User: How does this minibinder sit on its target, a DoxX family protein from Veronia?

Target: MIDRINVLITLPRTIIVYWAGFWLLNGLDKFLNRTQIGVFTWHGKDRKEQFGNYFANCNFPEHWITPLLHGIGIWEIFISIPLWLAAWFHNKNEFTFTKWYSFGMTMGAITFVLFSMGDVILGDRAELLEHGTYLILVCVSYQYLKVKDWA

Starting binder: DPSVRFVLSFAAAILAAADDDIARLEEDLEDSDDDDDADDIEKELSDLRRQKRTFLKAIELLKNFAKAQQ

Expert: It lays two helices across a helical, largely hydrophobic surface. From the first, binder V7, F10 and I14 meet target residues including C139, L135 and L128, while A17 and D21 lie against target R125. The second runs from binder L48, beside target A126, to binder F65, beside target Y144. All structures and binding outcomes here are model predictions rather than measurements.

User: What does L48->V do to the starting design, our first parent?

Expert: Binder L48 touches target R125, A126 and L129. With valine, predicted affinity is about the same, so the parent stays. The shorter side chain reaches only R125, suggesting that the other contacts are dispensable here.

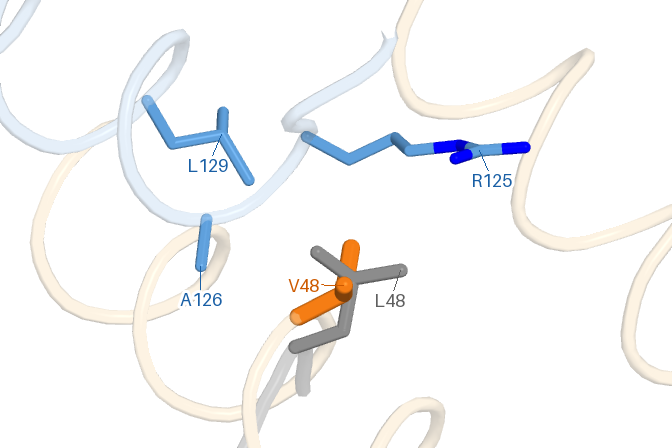
L48->V beside target R125, A126 and L129, with the old side chain gray, the new one orange and target residues blue. In every panel, a dashed line is a polar contact in that particular model; the text counts only contacts that most of the models share.

User: How about D20->A with F55->Y?

Expert: Binder D20 has no steady target contact, while F55 lies against target L129, G132, T133 and I136. The mutant ranks worse and is dropped. The model cannot place it reliably. Tyrosine's hydroxyl may crowd that site, though D20->A could also contribute.

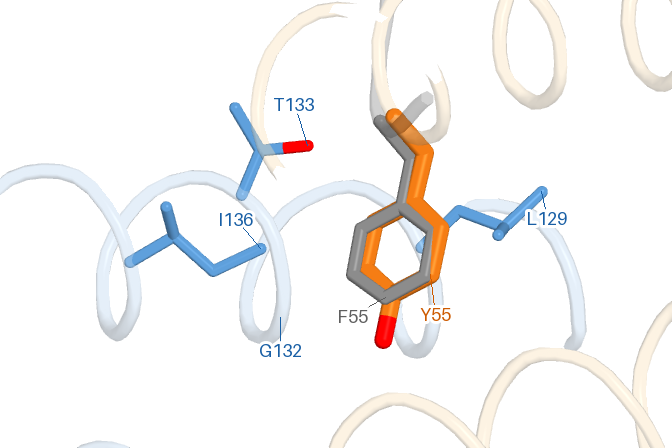
F55->Y with target L129, G132, T133 and I136.

User: And K52->P with L61->A?

Expert: Binder K52 only grazes target L129, and L61 rests on target V140. This pair is predicted to destabilize the complex severely and is discarded. No dependable binding arrangement emerges. Proline probably disrupts the second helix, and alanine offers V140 less surface, but their effects cannot be separated.

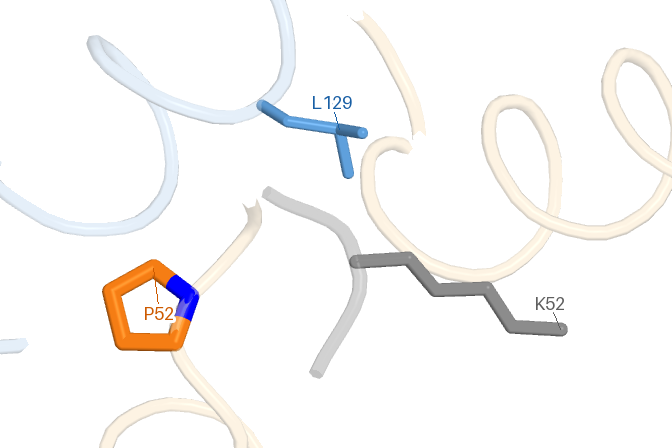
K52->P laid onto the parent's pose, near target L129.

User: What happens with F55->H?

Expert: This replaces the phenyl ring lying against target L129, G132, T133 and I136. Predicted affinity is higher, and the mutant becomes the parent. H55 still touches L129 and G132, and it hydrogen-bonds to T133 and the backbone of L129. Target I136 also gains binder A11 as a neighbor and loses I59. A compact polar ring seems to suit this spot, satisfying polar groups that phenylalanine can only cover.

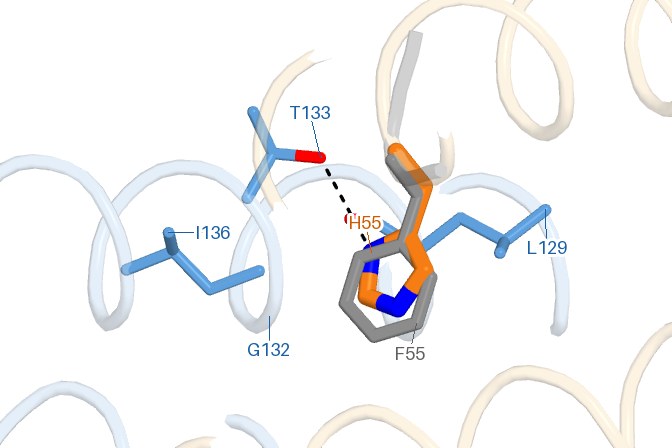
F55->H with target L129, G132, T133 and I136.

User: What about A58->I?

Expert: Binder A58 sets its methyl group against target I136. The mutant is far less likely to bind, by the model, so alanine stays. Its position on the target is uncertain. The helices probably approach too closely here for a bulky, branched side chain.

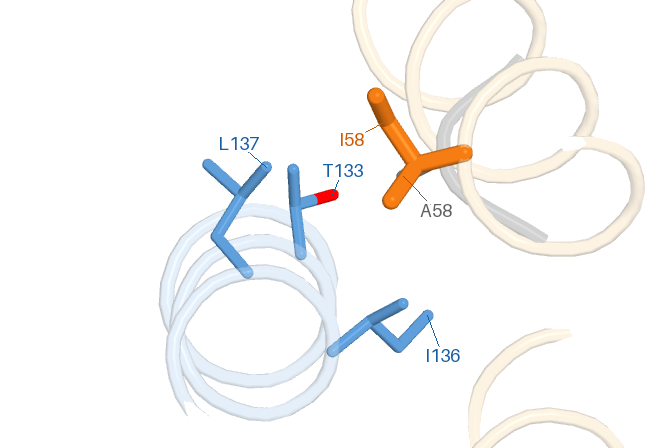
A58->I near target T133, I136 and L137.

User: Suppose we make A17->G and A58->G.

Expert: Binder A17 touches target R125 and hydrogen-bonds to it through the backbone, while A58 meets target I136. The predicted effect is strongly negative, and neither mutation is kept. The model finds no convincing fit. Glycine removes a methyl group and tends to loosen helices, which could matter at either position.

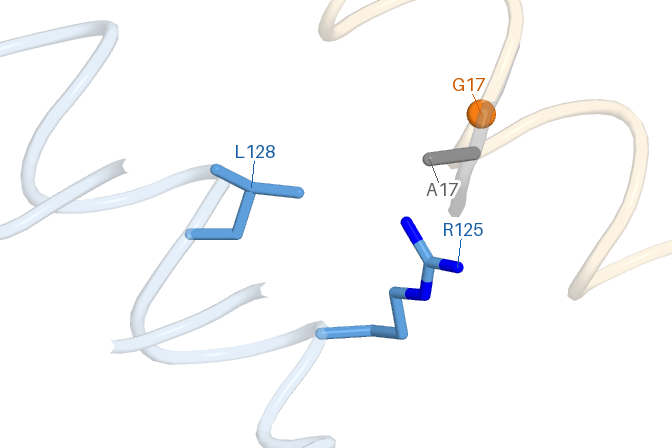
A17->G near target R125 and L128.

User: How does A18->Y with Q51->D fare?

Expert: Binder A18 and Q51 both touch target L129 in the parent. The mutant ranks far worse and is set aside. With no trustworthy structure, the causes are guesses: tyrosine may be too large, or aspartate may sit poorly near hydrophobic L129 and acidic target E130.

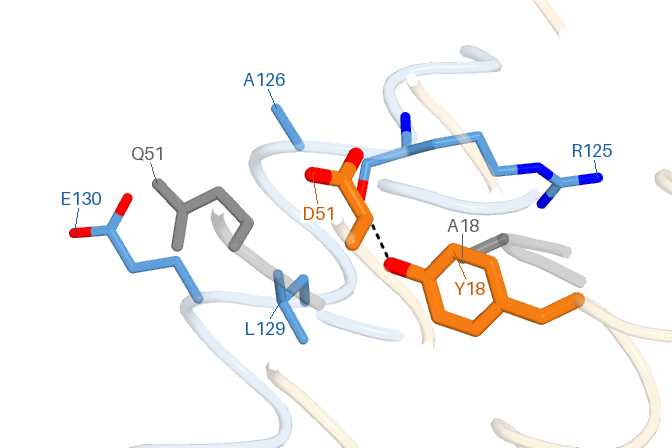
A18->Y and Q51->D near target R125, A126, L129 and E130.

User: And F65->W?

Expert: In this parent, binder F65 meets target V140, Q143 and Y144. Tryptophan lowers predicted affinity, so phenylalanine remains. W65 keeps Q143 and Y144 but loses V140, suggesting that the larger ring fits this patch less well.

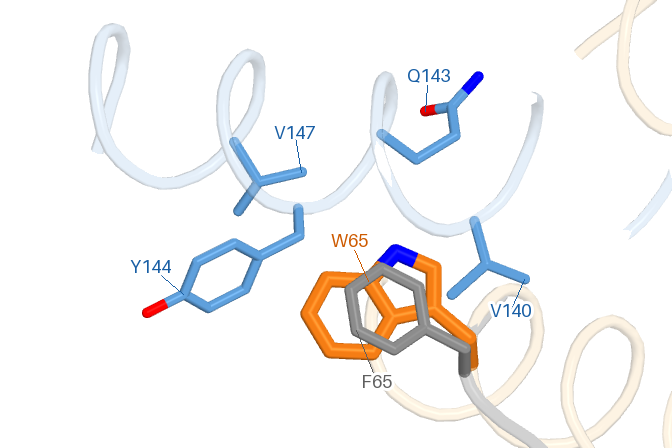
F65->W with target V140, Q143, Y144 and V147.

User: What do V7->F and I14->T do together?

Expert: Binder V7 touches target L135, I136 and C139, and I14 touches target L128 and L129. Predicted affinity is much lower, and the parent stands. F7 loses I136, while T14 keeps the same neighbors. Binder Q51 gains target A126, but binder D1 and V4 leave target Q143, and F10 leaves target V113. The ring may displace the first helix, and polar threonine may be a poor partner for leucines.

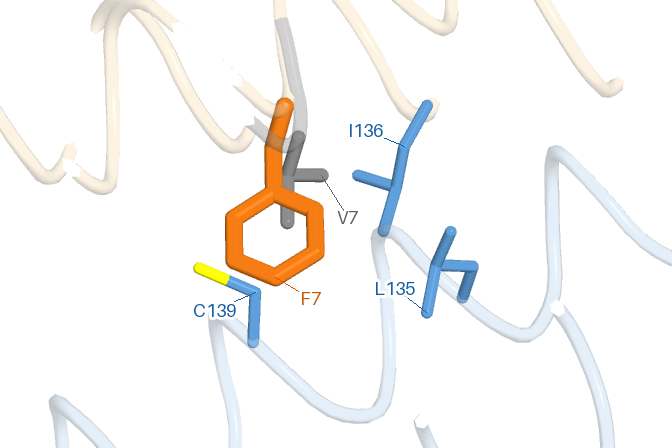
V7->F with target L135, I136 and C139.

User: What about D19->N?

Expert: Binder D19 makes no lasting contact with the target. The predicted effect is about neutral, and the mutation is not carried forward. N19 also stays clear of the target. The backbone hydrogen bond from binder A17 to target R125 disappears, apparently at little cost.

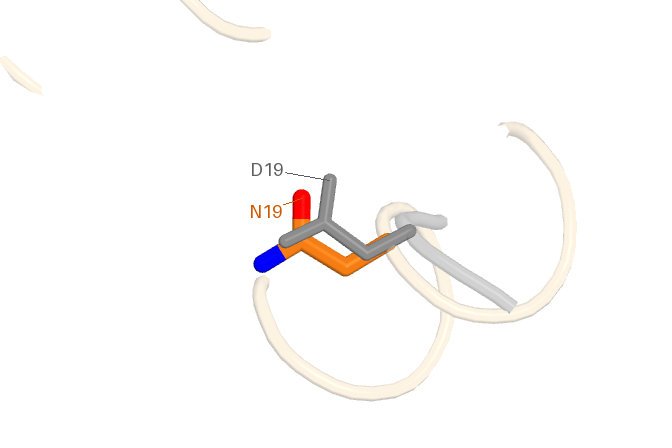
D19->N, with no target residue close enough to be drawn.

User: How about D47->E with Q51->G?

Expert: Binder D47 has no steady partner on the target, and Q51 rests against target L129. The pair is predicted to stabilize the complex, giving a new parent. E47 reaches target A126, while G51 only brushes L129. Glutamate's extra length may help, or removing glutamine may ease the helix's approach. Neither mutation can be credited alone.

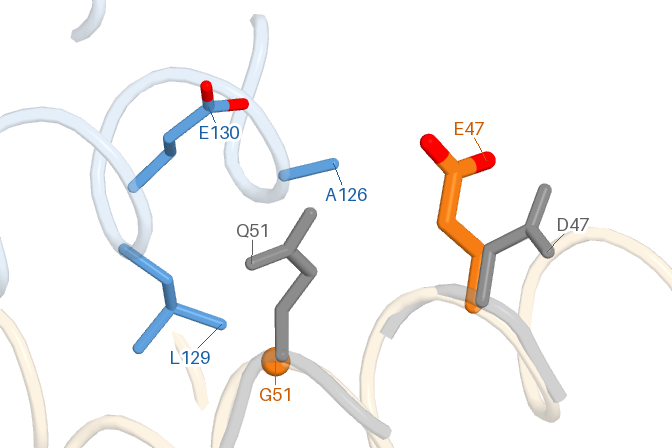
Q51->G and D47->E near target A126, L129 and E130.

User: What happens with S9->D and A17->M?

Expert: Binder S9 makes no regular target contact, while A17 touches target R125 and has the backbone hydrogen bond to it. This mutant is more likely to bind, by the model, and takes over as parent. D9 remains out of contact. M17 lacks that hydrogen bond but reaches target V120, R125 and L128. Filling this patch with a flexible hydrophobic chain is a plausible explanation, though S9->D may contribute.

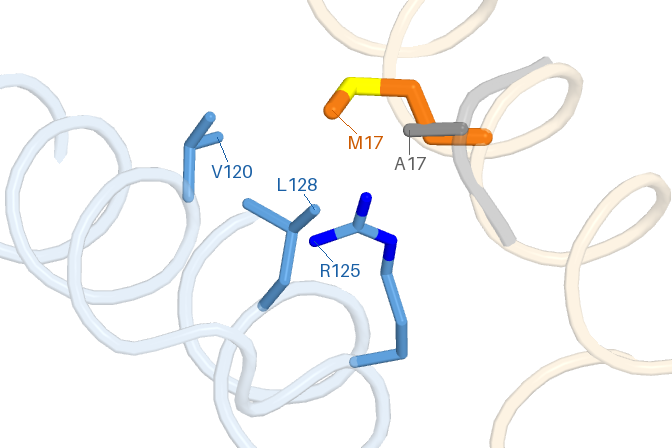
A17->M with target V120, R125 and L128.

User: And I14->L with L48->M?

Expert: Binder I14 lies against target L128 and L129, and L48 against target R125 and A126. The mutant ranks far worse, so both mutations are left behind. It has no reliable placement to explain so large an effect from conservative changes. Since valine is tolerated at 48 in the starting design, isoleucine's shape at 14 is a suspect, but methionine could also interfere.

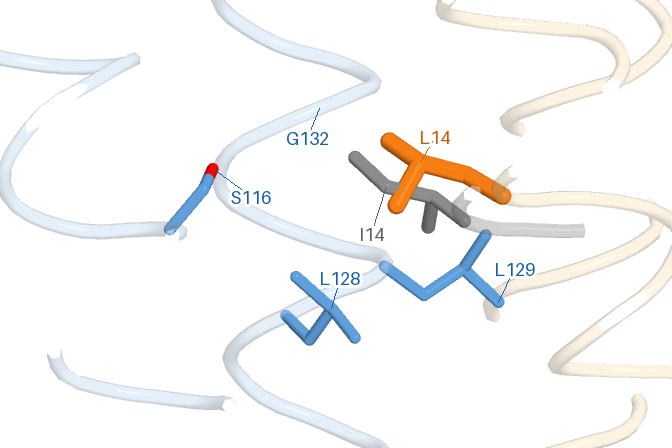
I14->L near target S116, L128, L129 and G132.

User: What about M17->I with E42->R?

Expert: Binder M17 spans target V120, R125 and L128, whereas E42 has no steady target contact. Predicted affinity hardly changes, and the parent is retained. I17 keeps R125 and L128 without reaching V120, and R42 stays off the interface. Position 17 appears to accept more than one sizeable hydrophobic side chain.

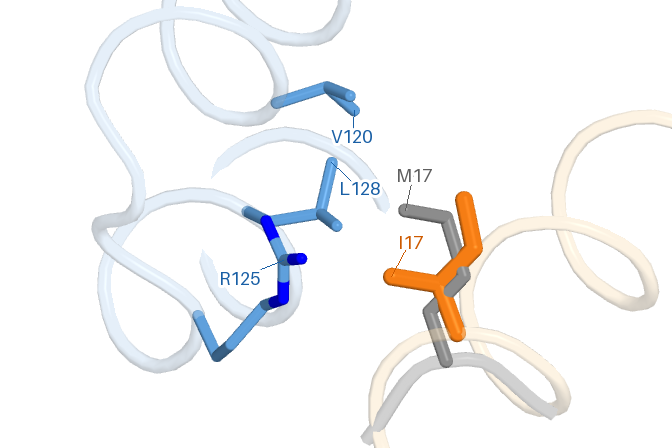
M17->I with target V120, R125 and L128.

User: How does L61->I with Q69->L compare?

Expert: Binder L61 touches target V140, and Q69 touches target V147. The mutant ranks about level with the parent and does not replace it. I61 preserves the V140 contact, and L69 meets target Q143 as well as V147. This edge of the interface seems tolerant, with no clear reward for the added contact.

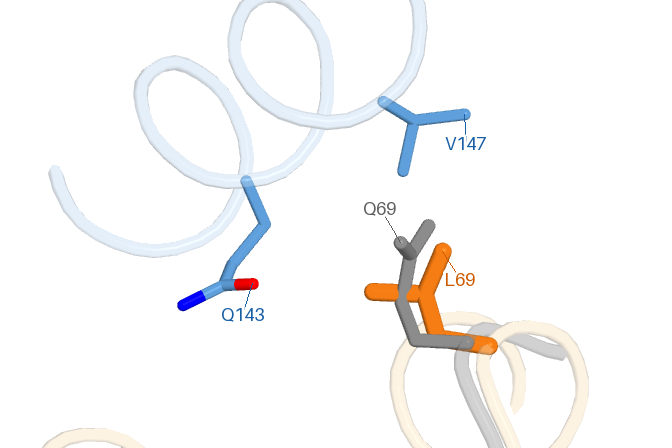
Q69->L with target Q143 and V147.

User: Suppose we make F10->M and A58->L.

Expert: Binder F10 covers target V113, S116 and L135, and A58 faces target I136. The pair is predicted to destabilize the complex greatly and is not kept. M10 loses S116. L58 touches target T133 as well as I136, and binder H55 loses its hydrogen bond to T133. Leucine may be intruding on that bond, consistent with limited room at 58, although losing the ring at 10 may also hurt.

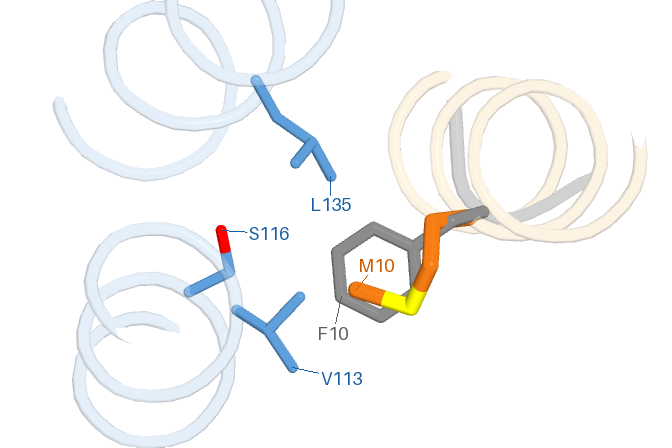
F10->M with target V113, S116 and L135.

User: What do A18->F and F65->L do?

Expert: Binder A18 touches target L129, and F65 now lies against target V140 and Y144. The predicted effect is strongly negative, leaving the parent in place. F18 still meets L129, but L65 loses Y144. Nearer position 18, binder I14 loses target L129, M17 loses R125, and E47 loses A126. A new salt bridge from binder D1 to target K146 and a contact from H55 to I136 evidently do not compensate. The ring at 18 may pry that end of the interface open, while leucine may be too small at 65.

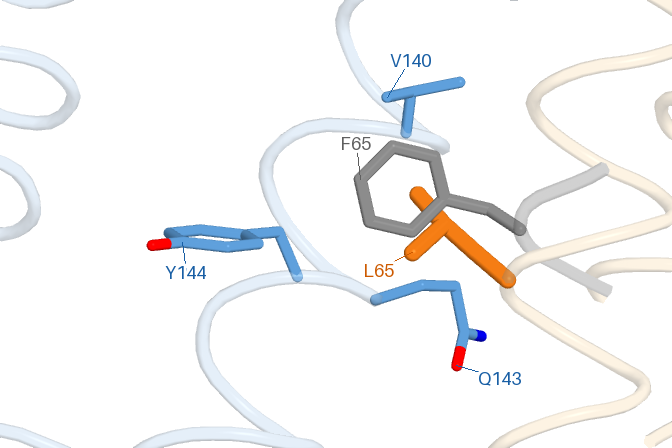
F65->L with target V140, Q143 and Y144.

User: Which design comes out best overall?

Expert: The one carrying S9->D, A17->M, D47->E, Q51->G and F55->H. It ranks far better than the starting design, and the model is confident in its interface, which includes a salt bridge from binder D21 to target R125.

Final binder: DPSVRFVLDFAAAILAMADDDIARLEEDLEDSDDDDDADDIEKELSELRRGKRTHLKAIELLKNFAKAQQ

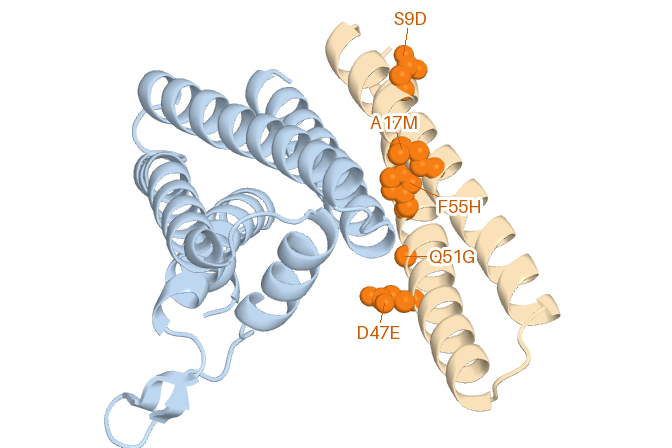
The final complex, with the target pale blue, the binder pale orange and side chains that differ from the start as orange spheres.

User: So what does this target want from a binder?

Expert: The predictions favor two intact helices with closely fitted hydrophobic side chains and a well-placed polar ring. Binder V7, F10 and I14 cover the target surface around V113, L128, L135 and C139, while L61, L62 and F65 cover V140 and its neighbors. At binder position 55, histidine can hydrogen-bond to target T133, and at 65, phenylalanine fares better than tryptophan. Those two preferences rest on single mutations, as does alanine over isoleucine at 58.

Evidence from paired mutations is less certain. It favors methionine or isoleucine at binder position 17, against target R125 and L128, alanine at 18, and E47 together with G51. Positions 19, 42, 61 and 69 tolerate the substitutions tried, as does 48 with valine.

The predictions argue against bulk at 18 or 58, aromatic replacement at 7, altering I14, proline within the second helix, and glycine at both 17 and 58. Added contacts alone do not ensure higher predicted affinity, since each side chain must also leave its neighbors room to fit.